# Editing a nanobody against heat shock protein HslJ

The target, HslJ from Taibaiella: MRYLLVLSLFALASCSATRQTGKSADTAAKASLKGTVWTLSRIPGTEMEKTRKPVTILLSDTSARYGGYGGCNGYGGDYVLNGDSLKLGEVLATMMACKPGSHTENNFFKALRETNMYQISGDKLLLKNGNTTLAELTRSKKD

The starting nanobody: QVQLQESGGGLVQPGGSLRLSCAASGTLVRKNIMGWYRQAPGKERELVASILFLGVINYAESVEGRFTISRDNVKNTLYLQMNSLKPEDTAMYYCRDFNTGSWGQGTQVTVSS

Here is the predicted structure of the unmutated complex.
């Protein structure tokens, strides 16, 4: 029993060196996709009208669900995340009629439906389809 | 089977308050997108307030600052606290579960002097 623990210590030392890079350093350098409120900054190729409140998305870190404010309606859905692959599925939204001439909510929901990848650089989140950026978001201030 | 039962409507004077309740069964208000709609005579049904499973709350501009949506997860009940009521708030008020598409039967709110 005790001699097997000594042999395990040699193996653990090797495993410890393997684990050194995984936990703290990567998390400290970047905002986490999940558990962060993201504010929409830009949809490439469109102009965004002023909305009553910032357009946001939060991916839950305790379930595979997301939601936020789309510019007019509240919305949510289920996500699938595997590495850099992100699928947001169907967007379920409340059914308030938006102001005539507004486009941001519809453009944003289209970006969510078409998303298959993401990229985080500092406090920026890019929602992507392949190499095409569909939406740019910035980490929201914490309350 | 999802069932939503509204209550708490009535007749109130301008400036008064009412609290609407929506008791839910066959669904969990804490896990779904829930909302209150209203329909005035001759008008289309409109969203008044919504609360998402992540706690995100949205209000129609016409009620923001006067109405408060909330839920009681133990009682599985959705609420709408309505303060500073105006005649234009007169409507049938409906609870909705957006994940199932279910509606309640409605409760009448009438604001008149």
């Amino acid at each position: 029993m005790r001699y097997l623990l000594v042999l395990s210590l040699f193996a653990l030392a090797s495993c410890s060196a393997t684990r050194q890079t995984g936990k703290s350093a990567d998390t400290a350098a970047k905002a986490s996709l999940k558990g962060t409120v993201w504010t929409l900054s830009r949809i490439p190729g469109t102009e965004m009208e002023k909305t009553r409140k910032p357009v946001t998305i939060l991916l839950s870190d305790t379930s595979a669900r997301y939601g936020g404010y789309g510019g007019c309606n509240g919305y949510g859905g289920d996500y699938v995340l595997n590495g850099d692959s992100l699928k947001l599925g169907e967007v379920l939204a409340t059914m308030m009629a938006c102001k005539p001439g507004s486009h941001t909510e519809n453009n944003f929901f289209k970006a969510l439906r078409e998303t298959n990848m993401y990229q985080i650089s500092g406090d920026k989140l890019l929602l992507k389809n392949g190499n095409t950026t569909l939406a740019e978001l910035t980490r929201s201030k914490k309350d | 089977q999802v069932q939503l039962q509204e209550s708490g409507g009535g007749l109130v004077q301008p400036g008064g308050s009412l609290r609407l309740s929506c008791a839910a069964s066959g669904t969990l208000v804490r896990k779904n997108i829930m909302g209150w709609y209203r329909q005035a005579p001759g008008k289309e049904r409109e969203l008044v307030a919504s609360i998402l499973f992540l706690g995100v709350i949205n209000y129609a501009e016409s009620v923001e600052g006067r109405f408060t949506i909330s839920r009681d997860n133990v009682k599985n009940t959705l609420y709408l606290q309505m303060n500073s009521l105006k005649p234009e708030d007169t409507a049938m008020y409906y609870c909705r579960d957006f994940n199932t598409g279910s509606w309640g039967q409605g409760t009448q709110v009438t604001v008149s002097s």

The site was a patch of target strands carrying Leu58, Arg65, Tyr66, Tyr69, Tyr75 and several glycines, bordered by loops bearing Arg52, Lys53 and the stretch from Leu92 to Met96. The nanobody reached it with all three CDR loops and part of its framework. Residues are numbered sequentially along each chain, without an antibody numbering scheme.

All structures and binding effects here are model predictions, so experiments could tell a different story. Each design was compared with the parent sequence, meaning the best one up to that point.

## F53Q

Swapping in F53Q gave a weaker predicted binder. In CDR2, the binder's Phe53 had rested against target Arg65, Tyr66 and Gly76. With glutamine, the complex could not be modelled reliably, hinting that the ring helped seat the loop.

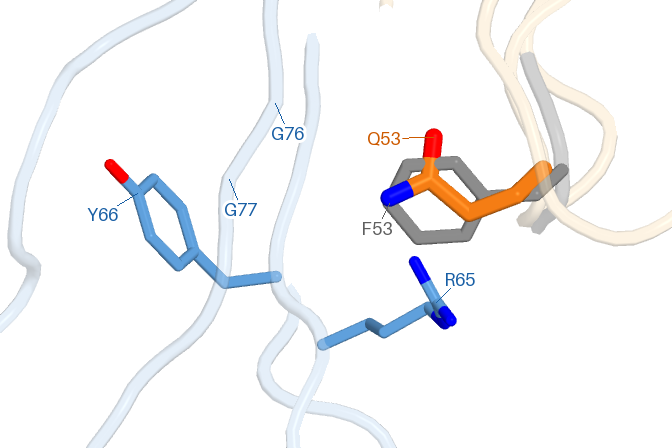
F53Q near target Arg65, Tyr66 and Gly76, with the old side chain gray, the new one orange and target residues blue. These views use one predicted model apiece and draw its polar contacts as dashes; only those that persist from model to model count as bonds in the text.

## F53W

With F53W, predicted affinity held about steady. Tryptophan met the same target residues, Arg65, Tyr66 and Gly76, so a larger aromatic ring seemed to fit without adding anything. Phenylalanine stayed.

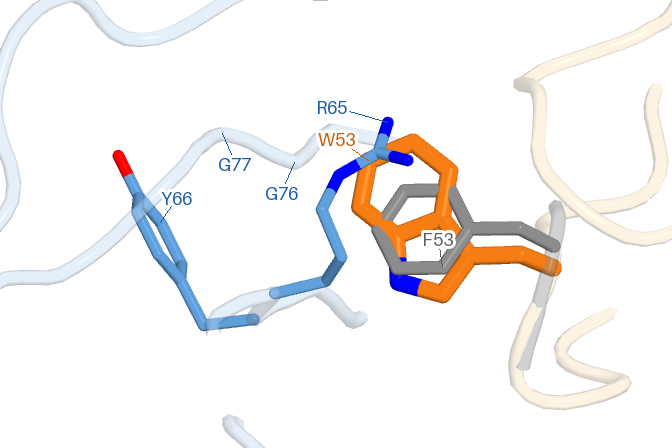
F53W beside target Arg65, Tyr66 and Gly76.

## I33F

Once I33F was in place, the nanobody was predicted to bind much as before. Ile33 in CDR1 touched target Tyr75 and Leu92, and phenylalanine added Gly74, Ala93 and Thr94. However, binder Phe53 lost target Tyr66, and binder Asn58 lost its hydrogen bond to Lys53, perhaps cancelling the gain. The edit was not kept.

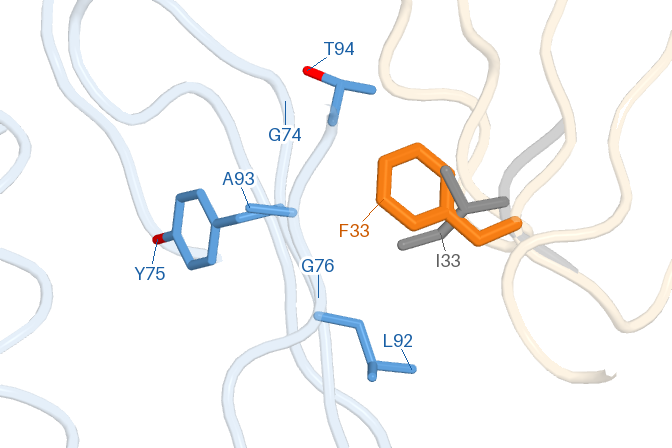
I33F among target Gly74, Tyr75, Leu92, Ala93 and Thr94.

## F98S

On its own, F98S was predicted to bind far more tightly. Phe98 in CDR3 had leaned on target Leu92 and Thr94, whereas serine only grazed Ala93 and Thr94. Meanwhile, binder Tyr37 and Arg96 gained packing against target Met95. The bulky ring may have been holding the nanobody off this loop. This design became the parent sequence.

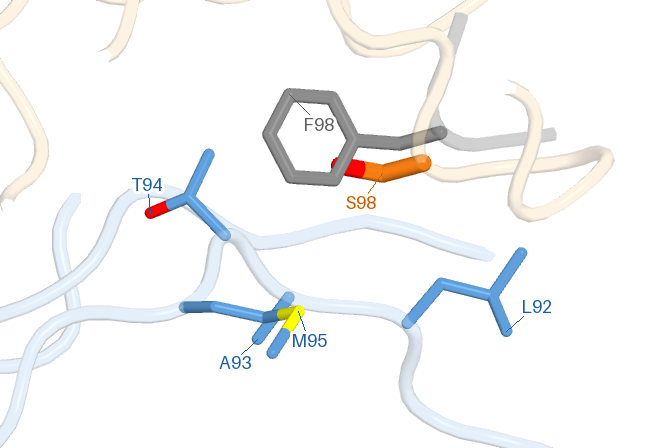
F98S beside the target loop from Leu92 to Met95.

## Y59S

The Y59S variant had lower predicted affinity and was dropped. Position 59 in CDR2 kept its backbone hydrogen bond to target Arg52, but its neighbors suffered. Binder Leu52 lost target Tyr75, Val56 lost Gly68, and Ile57 lost its backbone hydrogen bond to Lys53. The tyrosine side chain may help hold CDR2 in shape.

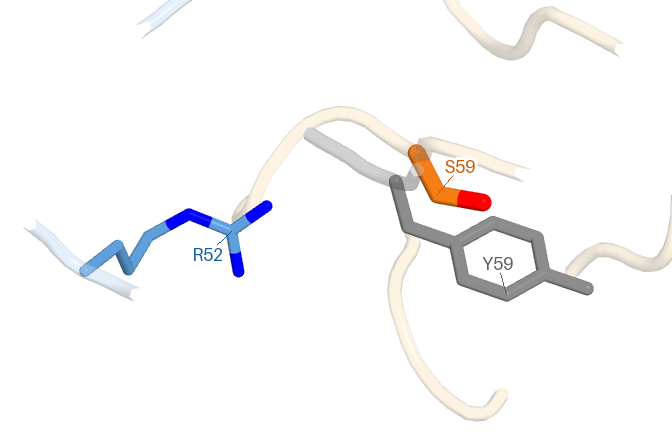
Y59S near target Arg52.

## Y59P

Putting in Y59P weakened predicted binding. The backbone bond to target Arg52 again survived, while binder Val56, Ile57 and Asn58 lost their contacts with target Gly68, Lys53 and Tyr69, respectively. Serine and proline are very different, so the missing tyrosine was the likelier cause in both cases.

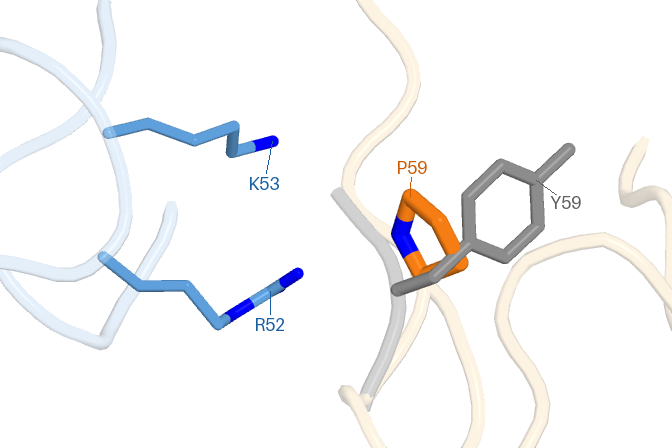
Y59P near target Arg52 and Lys53.

## I33Y

For I33Y, computed affinity fell sharply. Isoleucine had nestled against target Tyr75 and Leu92, but tyrosine yielded no trustworthy bound structure. Since phenylalanine had been tolerated in the starting design, the hydroxyl was a suspect, adding length and polarity in a greasy spot. The parent sequence had changed in between, though, so the comparison was imperfect.

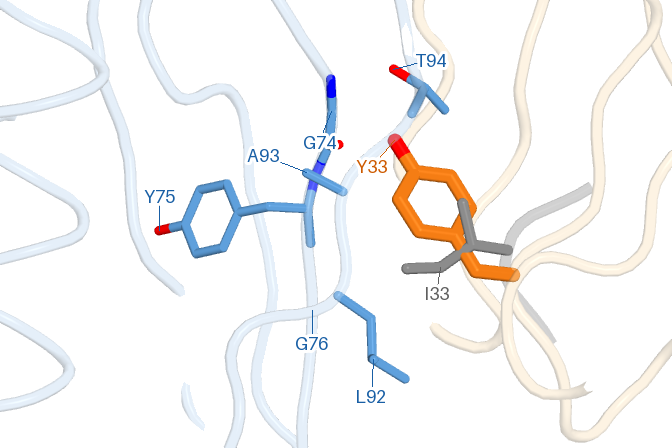
I33Y among target Tyr75, Gly76, Leu92 and Thr94.

## L54F

With L54F installed, modelled binding was about the same. Leu54 in CDR2 contacted target Leu58, Tyr66 and Gly67. Phenylalanine traded Gly67 for Ser60 and Arg65, and binder Phe53 gained Gly76. In exchange, binder Leu52, Val56 and Ile57 lost contacts with target Tyr75, Gly68 and Lys53. The extra bulk seemed only to shift the loop's grip, and leucine stayed.

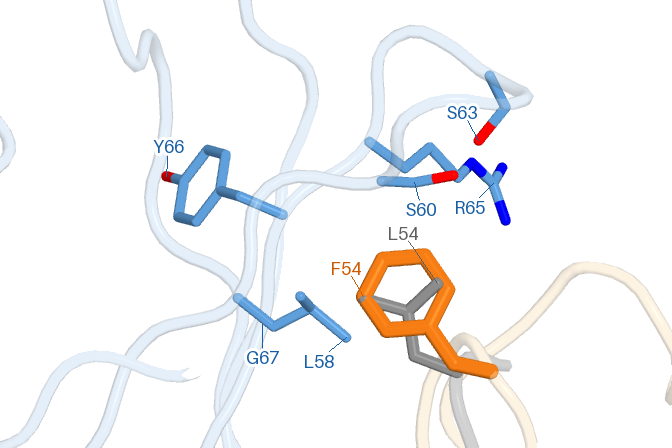
L54F beside target Leu58, Ser60, Arg65, Tyr66 and Gly67.

## L52I

Taken alone, L52I was expected to bind more tightly than the parent sequence. Leu52 in CDR2 lay across target Gly67, Gly68, Gly74 and Tyr75, while isoleucine kept only Gly67 in this comparison. The contacts therefore did not explain the gain, although a side chain branching nearer the backbone might steady the loop. The edit was carried forward.

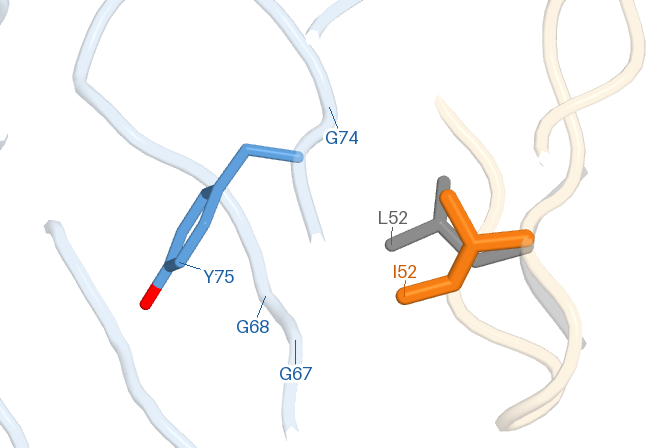
L52I over target Gly67, Gly68, Gly74 and Tyr75.

## L54S

The L54S variant bound better in the prediction and joined the parent sequence. Serine gave up leucine's contacts with target Tyr66 and Gly67 and only brushed Leu58. Binder Val56 lost target Gly68, but Asn32 in CDR1 gained a hydrogen bond to Arg65.

In the new parent sequence, binder Phe53 lay against target Leu58, Ser60, Arg65 and Tyr66. A small residue at 54 may have let the neighboring ring move into the vacated space.

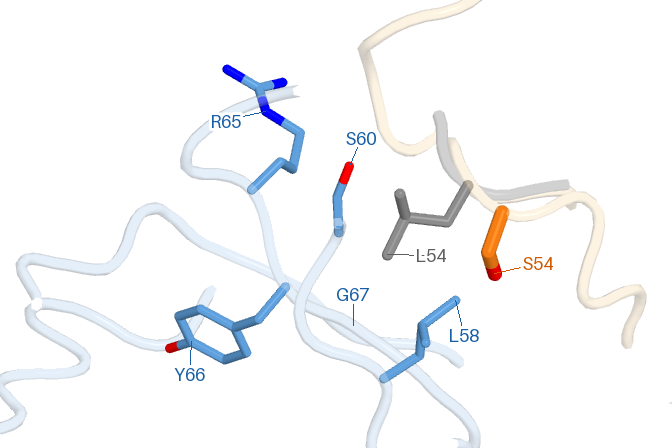
L54S near target Leu58, Arg65, Tyr66 and Gly67.

## F53Q with serine at 54

Swapping F53Q into this parent sequence produced a much weaker predicted binder. Glutamine merely skimmed target Ser63 and Arg65, abandoning Leu58, Ser60 and Tyr66. Binder Ile52 gained target Gly74, but the Asn32 hydrogen bond to Arg65 and the Glu61 salt bridge to Arg52 both vanished. A flexible amide appeared to be a poor substitute for a broad hydrophobic face.

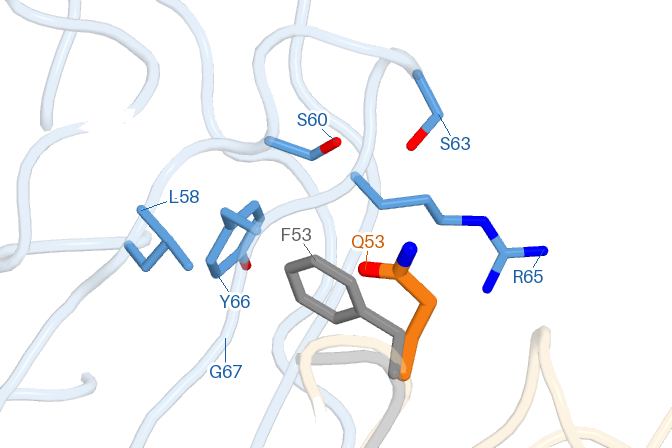
F53Q near target Leu58, Ser60, Ser63, Arg65 and Tyr66.

## I52Y

With I52Y, predicted affinity worsened greatly. The binder's Ile52 now sat over target Gly67 and Gly68, and with tyrosine the model found no dependable arrangement. Glycines let a binder come very close to the target backbone, which probably left too little room for a ring.

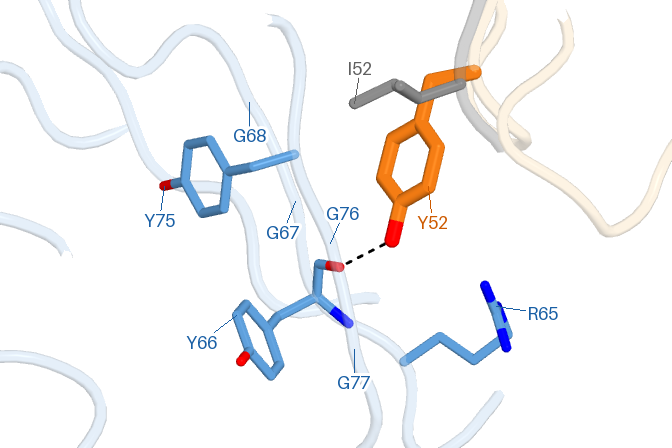
I52Y over target Gly67, Gly68 and Tyr75.

## F53Y

Once F53Y was introduced, the nanobody was predicted to bind more loosely. Tyrosine kept target Arg65 and Tyr66 and made a hydrogen bond to the Tyr66 backbone. However, it left Leu58 and Ser60, and binder Asn32 lost its bond to Arg65. Satisfying the hydroxyl may have pulled the ring from a better position.

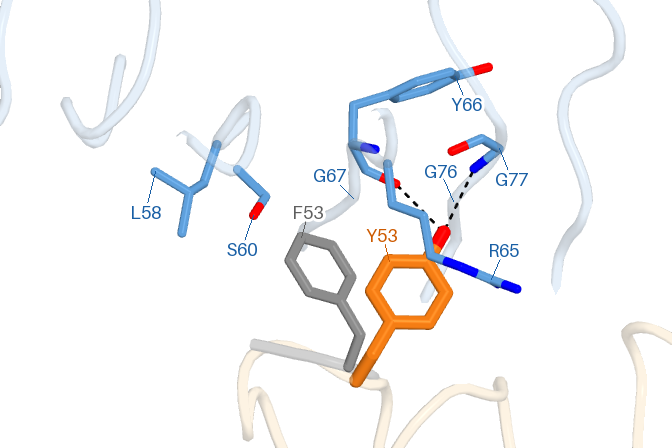
F53Y beside target Leu58, Ser60, Arg65 and Tyr66.

## R96Y

By itself, R96Y was expected to bind about as tightly as the parent sequence. Both arginine and tyrosine at this CDR3 position lay against target Met95, suggesting that the contact needed some nonpolar surface more than a charge. Arginine was retained.

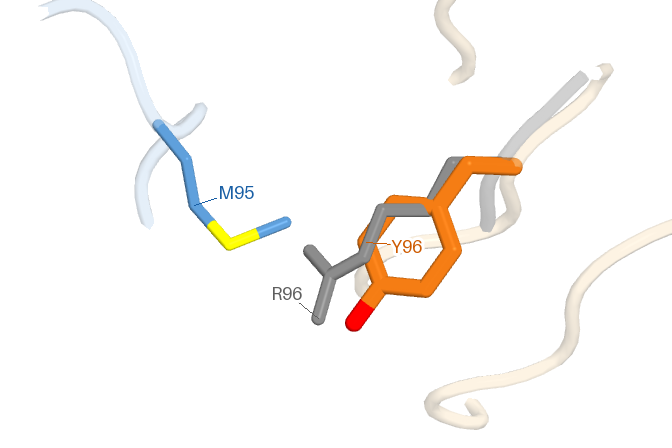
R96Y against target Met95.

## K31L

The K31L variant brought no real gain or loss in predicted binding, and lysine stayed. Lys31 in CDR1 made a backbone hydrogen bond to target Arg65, while leucine had no lasting contact. Binder Ser50 picked up target Thr94, and binder Arg30 formed a salt bridge with Asp78 but approached the similarly charged Arg65. These changes may have balanced out.

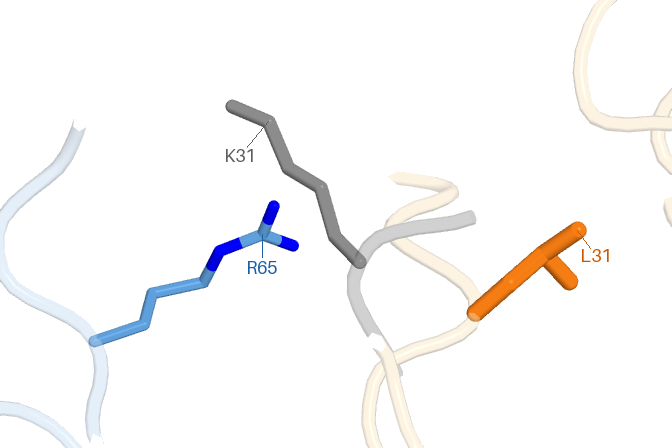
K31L near target Arg65.

## N58H

Swapping in N58H left a weaker predicted binder. Like Asn58 in CDR2, histidine touched target Tyr69 and hydrogen bonded to the Cys72 backbone. The unchanged contacts offered no explanation, though the ring may have fitted less comfortably.

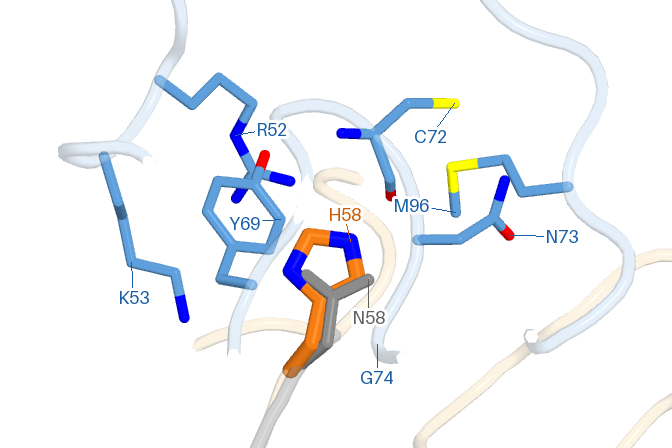
N58H beside target Tyr69 and Cys72.

## N58D

For N58D, computed affinity dropped steeply. Aspartate kept target Tyr69 and formed a salt bridge with Lys53, but lost the hydrogen bond to the Cys72 backbone. Unlike asparagine, its charged side chain cannot donate a hydrogen bond and is costly to shield from water. The salt bridge apparently did not repay those costs.

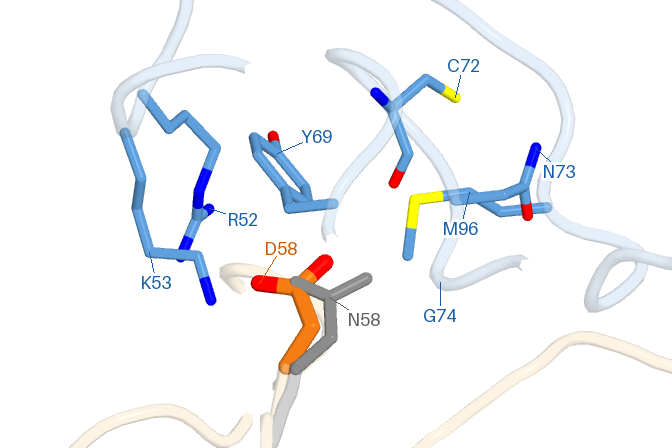
N58D among target Lys53, Tyr69 and Cys72.

## The final design

The best design was F98S+L52I+L54S, predicted to bind far better than the starting nanobody, with a confidently modelled interface.

Its sequence: QVQLQESGGGLVQPGGSLRLSCAASGTLVRKNIMGWYRQAPGKERELVASIIFSGVINYAESVEGRFTISRDNVKNTLYLQMNSLKPEDTAMYYCRDSNTGSWGQGTQVTVSS

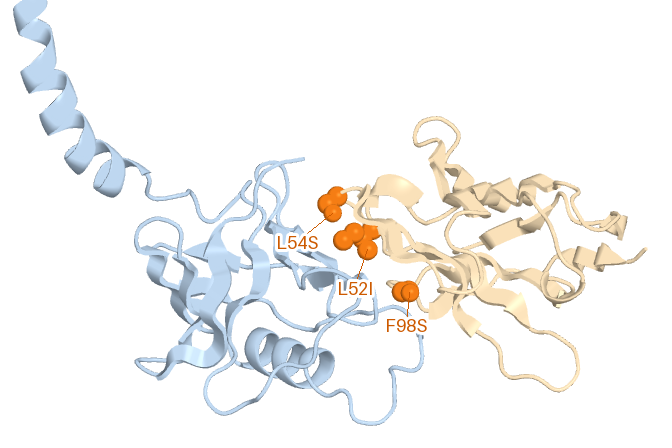
The final complex, with the target pale blue, the binder pale orange and the side chains that differ from the start as orange spheres.

## What this target wants from a binder

The predictions favor a CDR2 that sits close to the target strands. That means a compact aliphatic side chain at binder position 52, preferably isoleucine, over target Gly67 and Gly68. Position 53 calls for an aromatic ring against Arg65 and Tyr66, with phenylalanine also reaching Leu58 when a small serine occupies 54. The neutral amide of Asn58 suits target Tyr69 and Cys72, and Tyr59 appears to support the loop.

Around target Leu92 to Met96, the models favor a hydrophobic residue at binder position 33 and serine at 98, with Tyr37 and either arginine or tyrosine at 96 meeting Met95. Binder Leu47 against Thr94 and Met96, Asn32 bonded to Arg65, and Glu61 and Glu64 paired with Arg52 also contribute contacts, but these positions were never edited.

The predictions argue against tyrosine at 33, 52 or 53, glutamine at 53, histidine or aspartate at 58, and serine or proline at 59. Overall, they favor a close fit over added bulk: each retained edit reduced that residue's own contacts, and a new hydrogen bond or salt bridge did not guarantee a gain.